Mutations of a minibinder against a Bacillota oxidoreductase

The target is an oxidoreductase-family protein from Bacillota with an NAD-binding Rossmann fold, possibly represented here by a single domain.

Target sequence: MERKIRWGLLGSGSIVDRWICGAKQLNDVEIVAVSSRTIESAQKMAQKHDIPLALEYEALLKRTDIDVVYIPVPHPAHKKMAIMAMEHGKSVLVEKPACVNEGELIEVLECAQNNNVFFMYKIFSDDEQDKVIIK

Starting binder sequence: SRARFRRNLRIDDRALRIAALILRLLGSDARSTFLGVMPIPEDAPDEHAGGLLVFIATVTADDIDIEPFYLN

Predicted structure:
Amino acid sequence: MERKIRWGLLGSGSIVDRWICGAKQLNDVEIVAVSSRTIESAQKMAQKHDIPLALEYEALLKRTDIDVVYIPVPHPAHKKMAIMAMEHGKSVLVEKPACVNEGELIEVLECAQNNNVFFMYKIFSDDEQDKVIIK
Amino acid sequence: SRARFRRNLRIDDRALRIAALILRLLGSDARSTFLGVMPIPEDAPDEHAGGLLVFIATVTADDIDIEPFYLN
């Protein structure tokens, strides 16, 4: 059995609750830490779901036992957050598009390459109301 | 796109394993589409070694279809 993929969560909204509930059904995922804009929100989320650590963003990114971080919602600075995570050697999943133009996407691609990590984001889902539609 | 590279991505790529796990975590959406980027190992057995792979993954509960594109 391969070791579990170890996750840090960079947010505490309702979509994170759904993500965590799904994650607990899987045997190959470990949720190590959660962070949010305030430590209080992170602590509440960690207590609610029995996540071991509630940390500020940078402290979470400095952990050596986290492989991937999840950025659950659009944020005005979510590109910066994704880049910062990748610069700490974390692969990144963004729930919604992290980039609004070609220049921003190229910056993210170069960051992923330079740090030898992957970057991935959900473009669209048939079952979701807040989707980007590709036609 | 390269069929050989596509097959390798479906089998053992860490990014693909993580994508599949994530989609299982979010439940059985009928269909979800992802854009992903990963470095290609320098010791990979093709002409794109050391470059950057961009891929579009269309994922359901039991299936992943990946369309790779190469940069550089």

All structures and binding changes described here are computed predictions, not measurements.

For binding to the target, the first trial's binder mutations, Phe34Leu and Asn72Gln, are predicted to be inconsequential. In the binder's first strand, leucine still lies against target Met120 and Lys122, losing only Tyr121. Loop position 72 makes no lasting contact with either side chain. The starting sequence remains the working design.

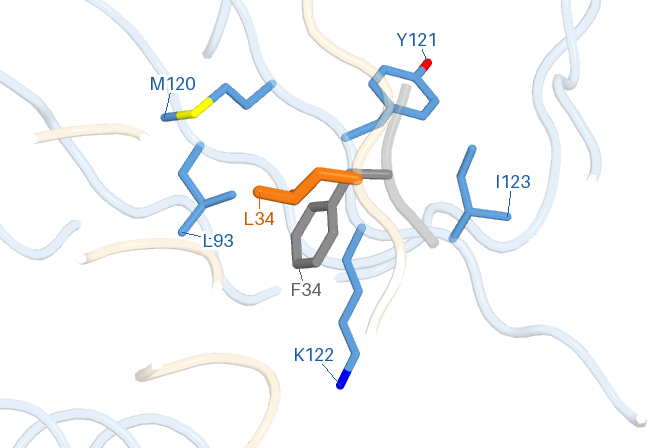
Binder Phe34Leu near target Met120, Tyr121 and Lys122, with the old side chain gray, the new one orange and target residues blue. Dashes in these pictures mark polar contacts in a single prediction; a bond that most other predictions lack is treated as absent in the text.

For the Ala30Glu and Leu35Val variant, the predicted affinity holds steady. Valine keeps the backbone hydrogen bonding to target Tyr121 and the packing on Tyr121 and Ile123, and also reaches Ile134, as suits a nonpolar, strand-favoring residue. Binder loop position 30 loses only a marginal contact with target Asp126. Neither mutation is kept.

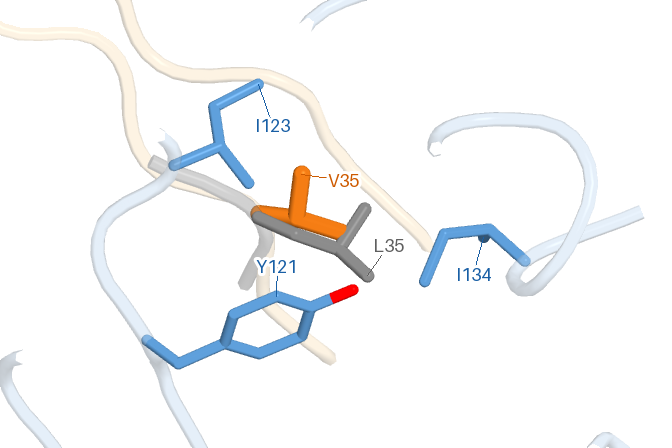
Binder Leu35Val with target Tyr121, Ile123 and Ile134.

In silico, Arg17Met, Leu26Phe, Met38Tyr and Leu52Glu together should lower affinity. Originally, binder Leu26 lies against target Trp19, Met38 against Phe118, and Leu52 against Leu109 and Gln113, while Arg17 has no stable partner. The variant cannot be placed reliably and is dropped. Added bulk or charge at these packing sites may be responsible.

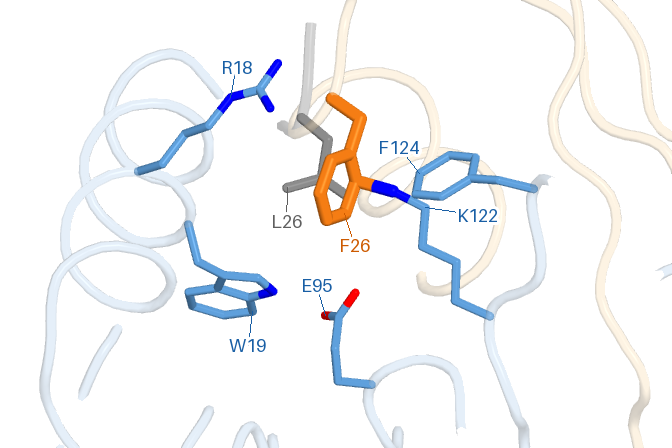
Binder Leu26Phe with target Arg18 and Trp19.

In a word, the prediction for Phe34Val with Pro39Ala is worse. Binder Phe34 had covered target Met120, Tyr121 and Lys122, and Pro39 had met Asn116 and Val117. Shrinking both may remove too much packing along the strand, but no dependable complex emerges to confirm this, and the pair is discarded.

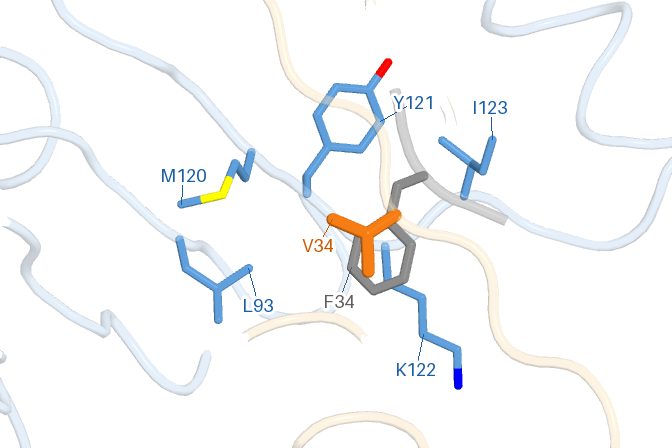
Binder Phe34Val with target Met120, Tyr121 and Lys122.

Against the target, the variant carrying Arg31Lys, Phe34Met, Met38Tyr and Gly50Tyr is predicted to perform worse than the working design. The first three alter the binder strand that runs along target Phe118 to Asp126, and the last puts a large ring where glycine grazed target Gln113. The binding mode is again uncertain, leaving the cause unresolved, and none is kept.

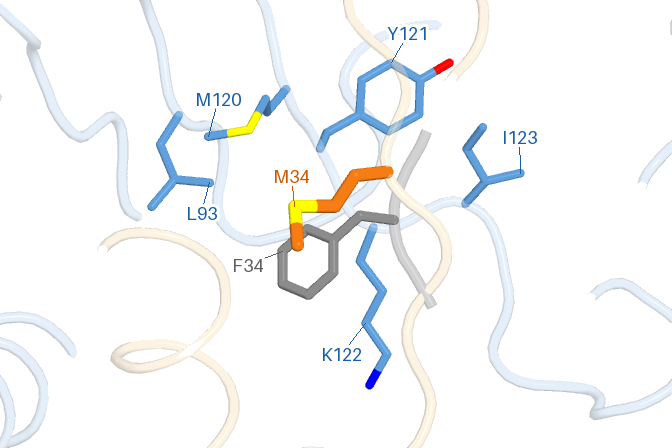
Binder Phe34Met with target Met120, Tyr121 and Lys122.

With Ala30Gly and Phe34Tyr, the predicted affinity rises. Tyrosine meets the same target residues as phenylalanine, Met120, Tyr121 and Lys122, and glycine only brushes target Asp126, as alanine did. The contacts do not explain the gain. Both mutations enter the working design.

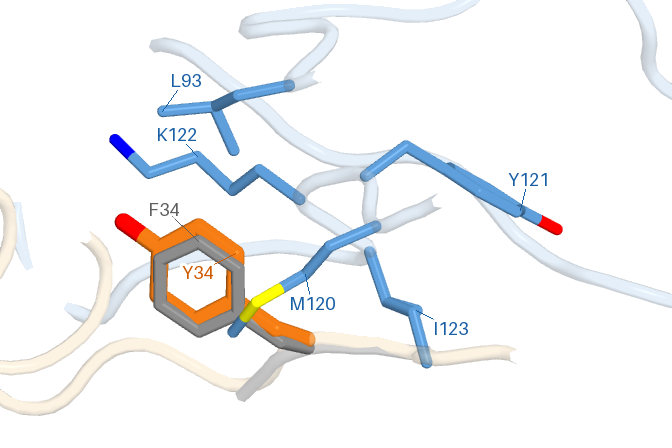
Binder Phe34Tyr with target Met120, Tyr121 and Lys122.

For binding to the target, Asp12Val with Gly36Ala is predicted to be highly beneficial. In the binder's first helix, an aspartate with no stable partner gives way to a valine against target Phe118 and Met120. On the strand, the new methyl group of Ala36 also settles on Met120. Covering this nonpolar patch plausibly drives the gain, though the mutations are not tested separately.

The binder also shifts. Its Arg4 reaches target Asn116, Arg7 forms a salt bridge with Asp67, and Asn8 hydrogen-bonds to Ser91, while binder Ile18, Ile22 and Leu25 leave target Ile5, Trp7 and Gly22, respectively. Both mutations are carried forward.

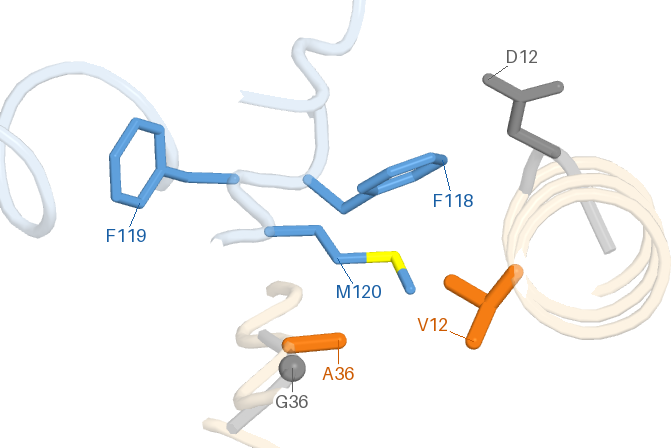
Binder Asp12Val and Gly36Ala with target Phe118, Phe119 and Met120, the old binder overlaid on the new pose.

For the Ile18Val and Leu52Tyr variant, the computed affinity is essentially unchanged. The shorter helix residue keeps target Trp19, Gly22 and Ala23 but loses Leu26. On the second strand, tyrosine adds hydrogen bonds to target Gln113 and the Leu109 backbone. Losses elsewhere, including binder Val12 against target Met120, may offset these gains. Neither mutation is adopted.

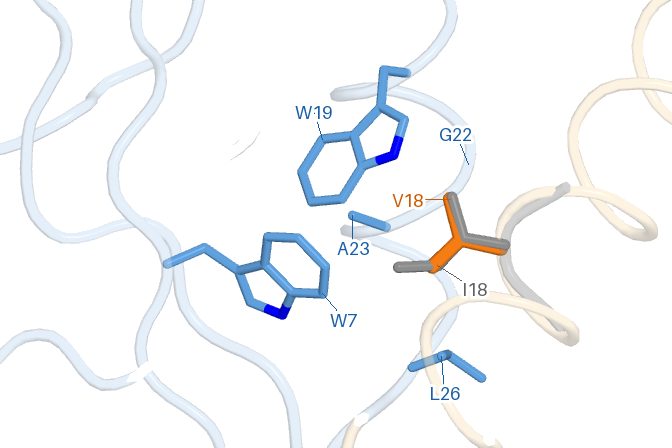
Binder Ile18Val with target Trp19, Gly22, Ala23 and Leu26.

In silico, Arg10His with Ser28Arg should not alter affinity. Histidine stays against target Ile5 but gives up the arginine's salt bridges to Glu2 and Asp28, suggesting that these charge pairs contribute little. Binder loop position 28 loses a faint contact with target Asp127. The working design stands.

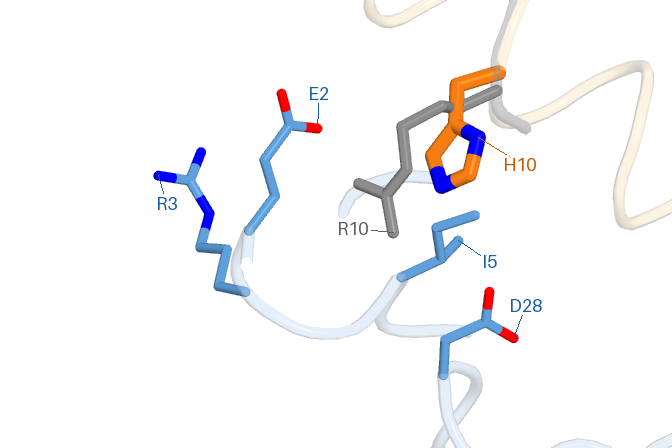
Binder Arg10His with target Glu2, Arg3, Ile5 and Asp28.

Summed up in a word, the prediction for Ala19Tyr, Leu21Ala, Tyr34Phe and Leu35Val is better. Where alanine had no lasting contact, the helix now extends Tyr19 against target Trp19, Leu93 and Glu95, with hydrogen bonds to Trp19 and Glu95. A ring with a polar tip suits this mixed surface and may explain the gain, although no variant isolates it. Binder Ala21 trades target Leu26 for Gly22 while keeping Gln25. The restored Phe34 lacks the contact with target Leu93 that Tyr34 had acquired, and Val35 preserves leucine's contacts. All four join the working design.

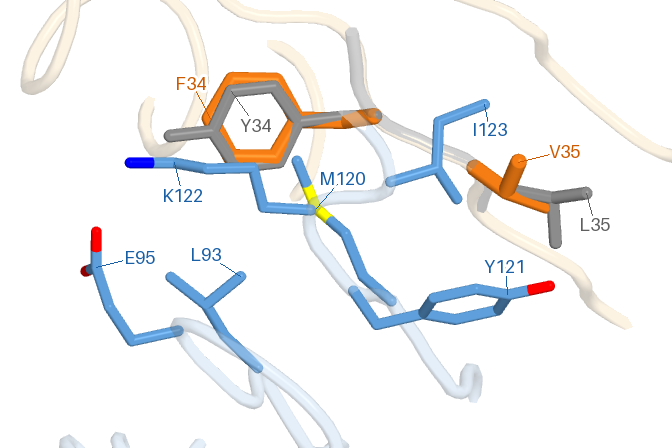
Binder Tyr34Phe and Leu35Val with target Leu93, Met120, Tyr121, Lys122 and Ile123.

Against the target, the Asn8Phe, Ser28Lys, Arg31Lys and Phe34Met variant is predicted to fall short of the working design. Phe8 packs on target Asn116, Val117 and Phe118 but cannot reproduce asparagine's hydrogen bonds to Ser91 and Asn116. Binder Lys31 loses backbone pairing with target Asp126, Met34 loses Tyr121, and Lys28 finds no stable partner. A loosened strand is one possible cause. The set is rejected.

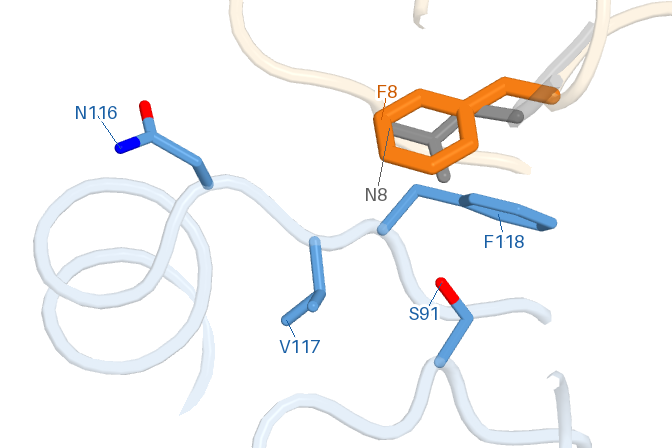
Binder Asn8Phe with target Ser91, Asn116, Val117 and Phe118.

With Leu23Ala and Val37Ile, the modelled affinity stays where it was. Isoleucine retains valine's packing on target Leu109 and backbone bonding to Phe119. The helix loses the contact between binder Leu23 and target Asp127, a nonpolar-to-charged pairing that seems dispensable. Neither mutation is retained.

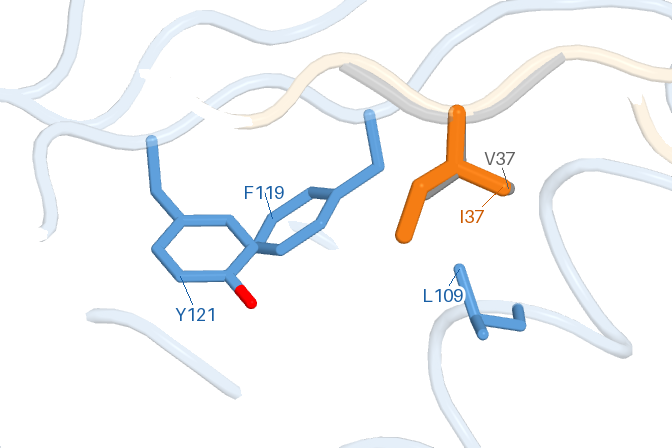
Binder Val37Ile with target Leu109, Phe119 and Tyr121.

Arg14Tyr with Ser32Thr is predicted to make little difference to binding. In the helix, tyrosine replaces a salt bridge to target Asp28 with a hydrogen bond and keeps Ile5 and Val29, though not Leu26, so a positive charge appears optional here. Binder Thr32 stays against target Lys122 but loses the hydrogen bond to Ser125. The working design is unchanged.

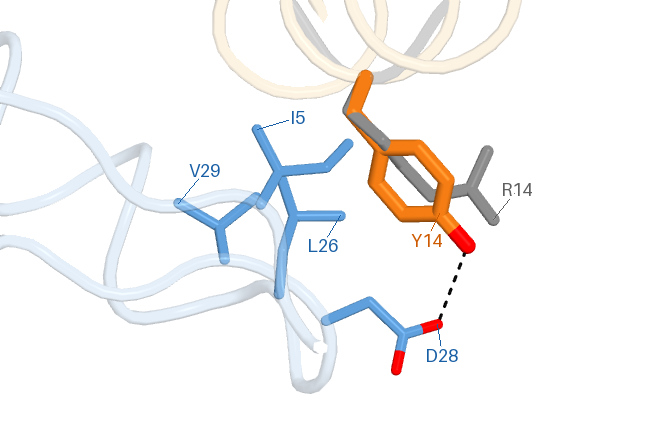
Binder Arg14Tyr with target Ile5, Leu26, Asp28 and Val29.

For the Asn8Leu and Phe34Leu variant, the expected affinity holds steady, and neither mutation is kept. Leu34 maintains packing on target Met120, Tyr121 and Lys122. Leu8 rests on target Val117 and Phe118 without asparagine's hydrogen bonds, so losing those bonds is unlikely by itself to explain the decline of the variant containing Asn8Phe.

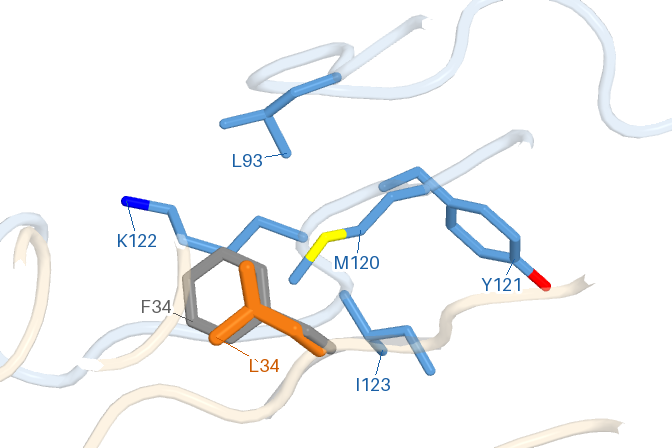
Binder Phe34Leu with target Met120, Tyr121 and Lys122.

In silico, Ala15Asn with Ala36Leu should lower affinity sharply. Both binder alanines lie against target Met120, and Ala15 also meets Trp7. Asparagine brings a polar amide among target Trp7, Leu93 and Met120, while leucine adds bulk beside Met120, and binder Val12 loses its contact with that methionine. Crowding, burial of a polar group, or both may be responsible. The alanines stay.

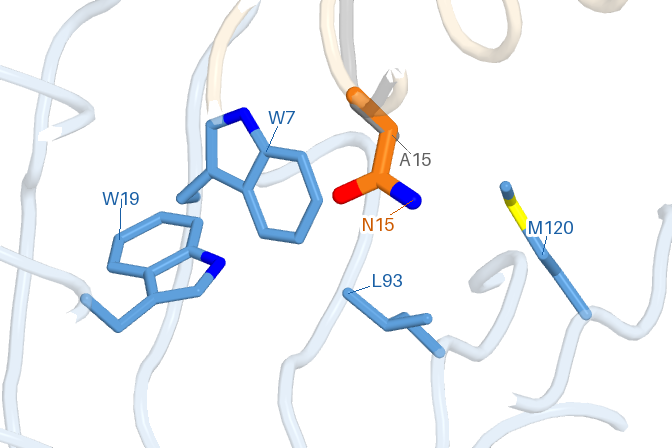
Binder Ala15Asn with target Trp7, Leu93 and Met120.

The one-word prediction for Arg7Pro, Arg14Glu, Leu16Val and Leu23Phe is worse. Proline removes the salt bridge to target Asp67 and may distort the helix. Glu14 gains a hydrogen bond to target Trp7 but places a negative charge near Asp28, where arginine and tyrosine were both accommodated. Binder Val16 hardly reaches target Met120, and Phe23 only skims Asp127. Any of these could contribute, and none is carried forward.

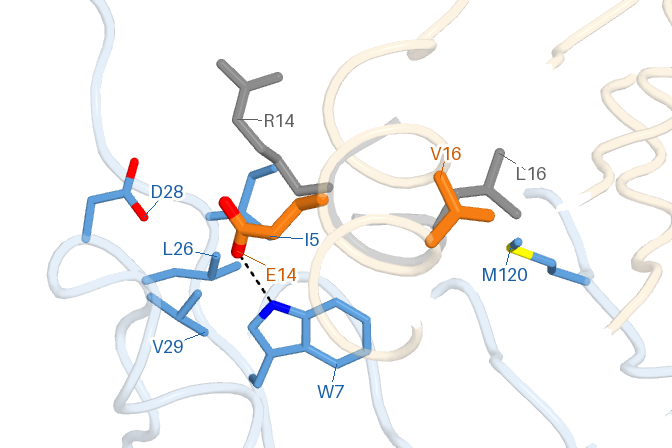
Binder Arg14Glu and Leu16Val with target Ile5, Trp7, Asp28, Val29 and Met120.

The best design overall is the working design from the tenth trial, which differs from the start by Asp12Val, Ala19Tyr, Leu21Ala, Ala30Gly, Leu35Val and Gly36Ala. It is predicted to bind far better than the starting design, with a confidently modelled interface.

Final binder sequence: SRARFRRNLRIVDRALRIYAAILRLLGSDGRSTFVAVMPIPEDAPDEHAGGLLVFIATVTADDIDIEPFYLN

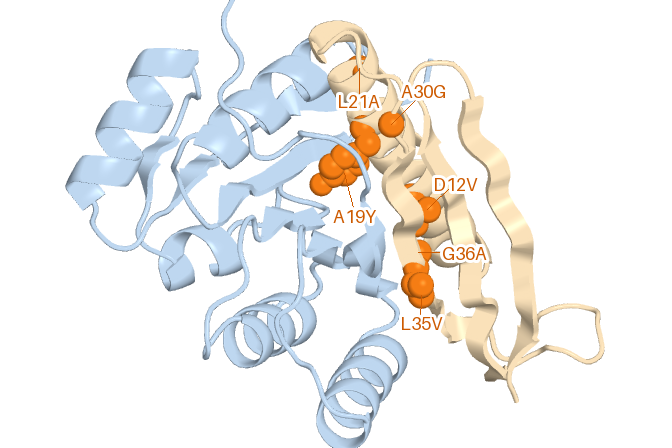
The final complex, with the target pale blue, the binder pale orange and side chains that differ from the start as orange spheres.

The predictions favor a binder whose strand, residues 31 to 37, pairs through its backbone with target Phe119 to Asp126, while its helix covers the nonpolar surface around target Trp7, Phe118 and Met120. Around Met120 they favor compact nonpolar side chains, with valine at binder position 12 and alanine at 15 and 36, supported by Leu16. Binder position 19 suits a tyrosine reaching target Trp19, Leu93 and Glu95. Position 34 accepts phenylalanine, tyrosine or leucine, and positions 35 and 37 accept branched aliphatic residues. The polar contacts of binder positions 8, 10 and 32 appear replaceable.

The predictions disfavor, above all, enlarging the binder's alanines at 15 and 36 to asparagine and leucine. Other changes to avoid, each seen only in combination, include an acid facing target Asp28, proline within the helix, and shrinking binder positions 34 and 39 together. Arg31Lys, Phe34Met and Met38Tyr also warrant caution, since they appear only in variants predicted to bind less well.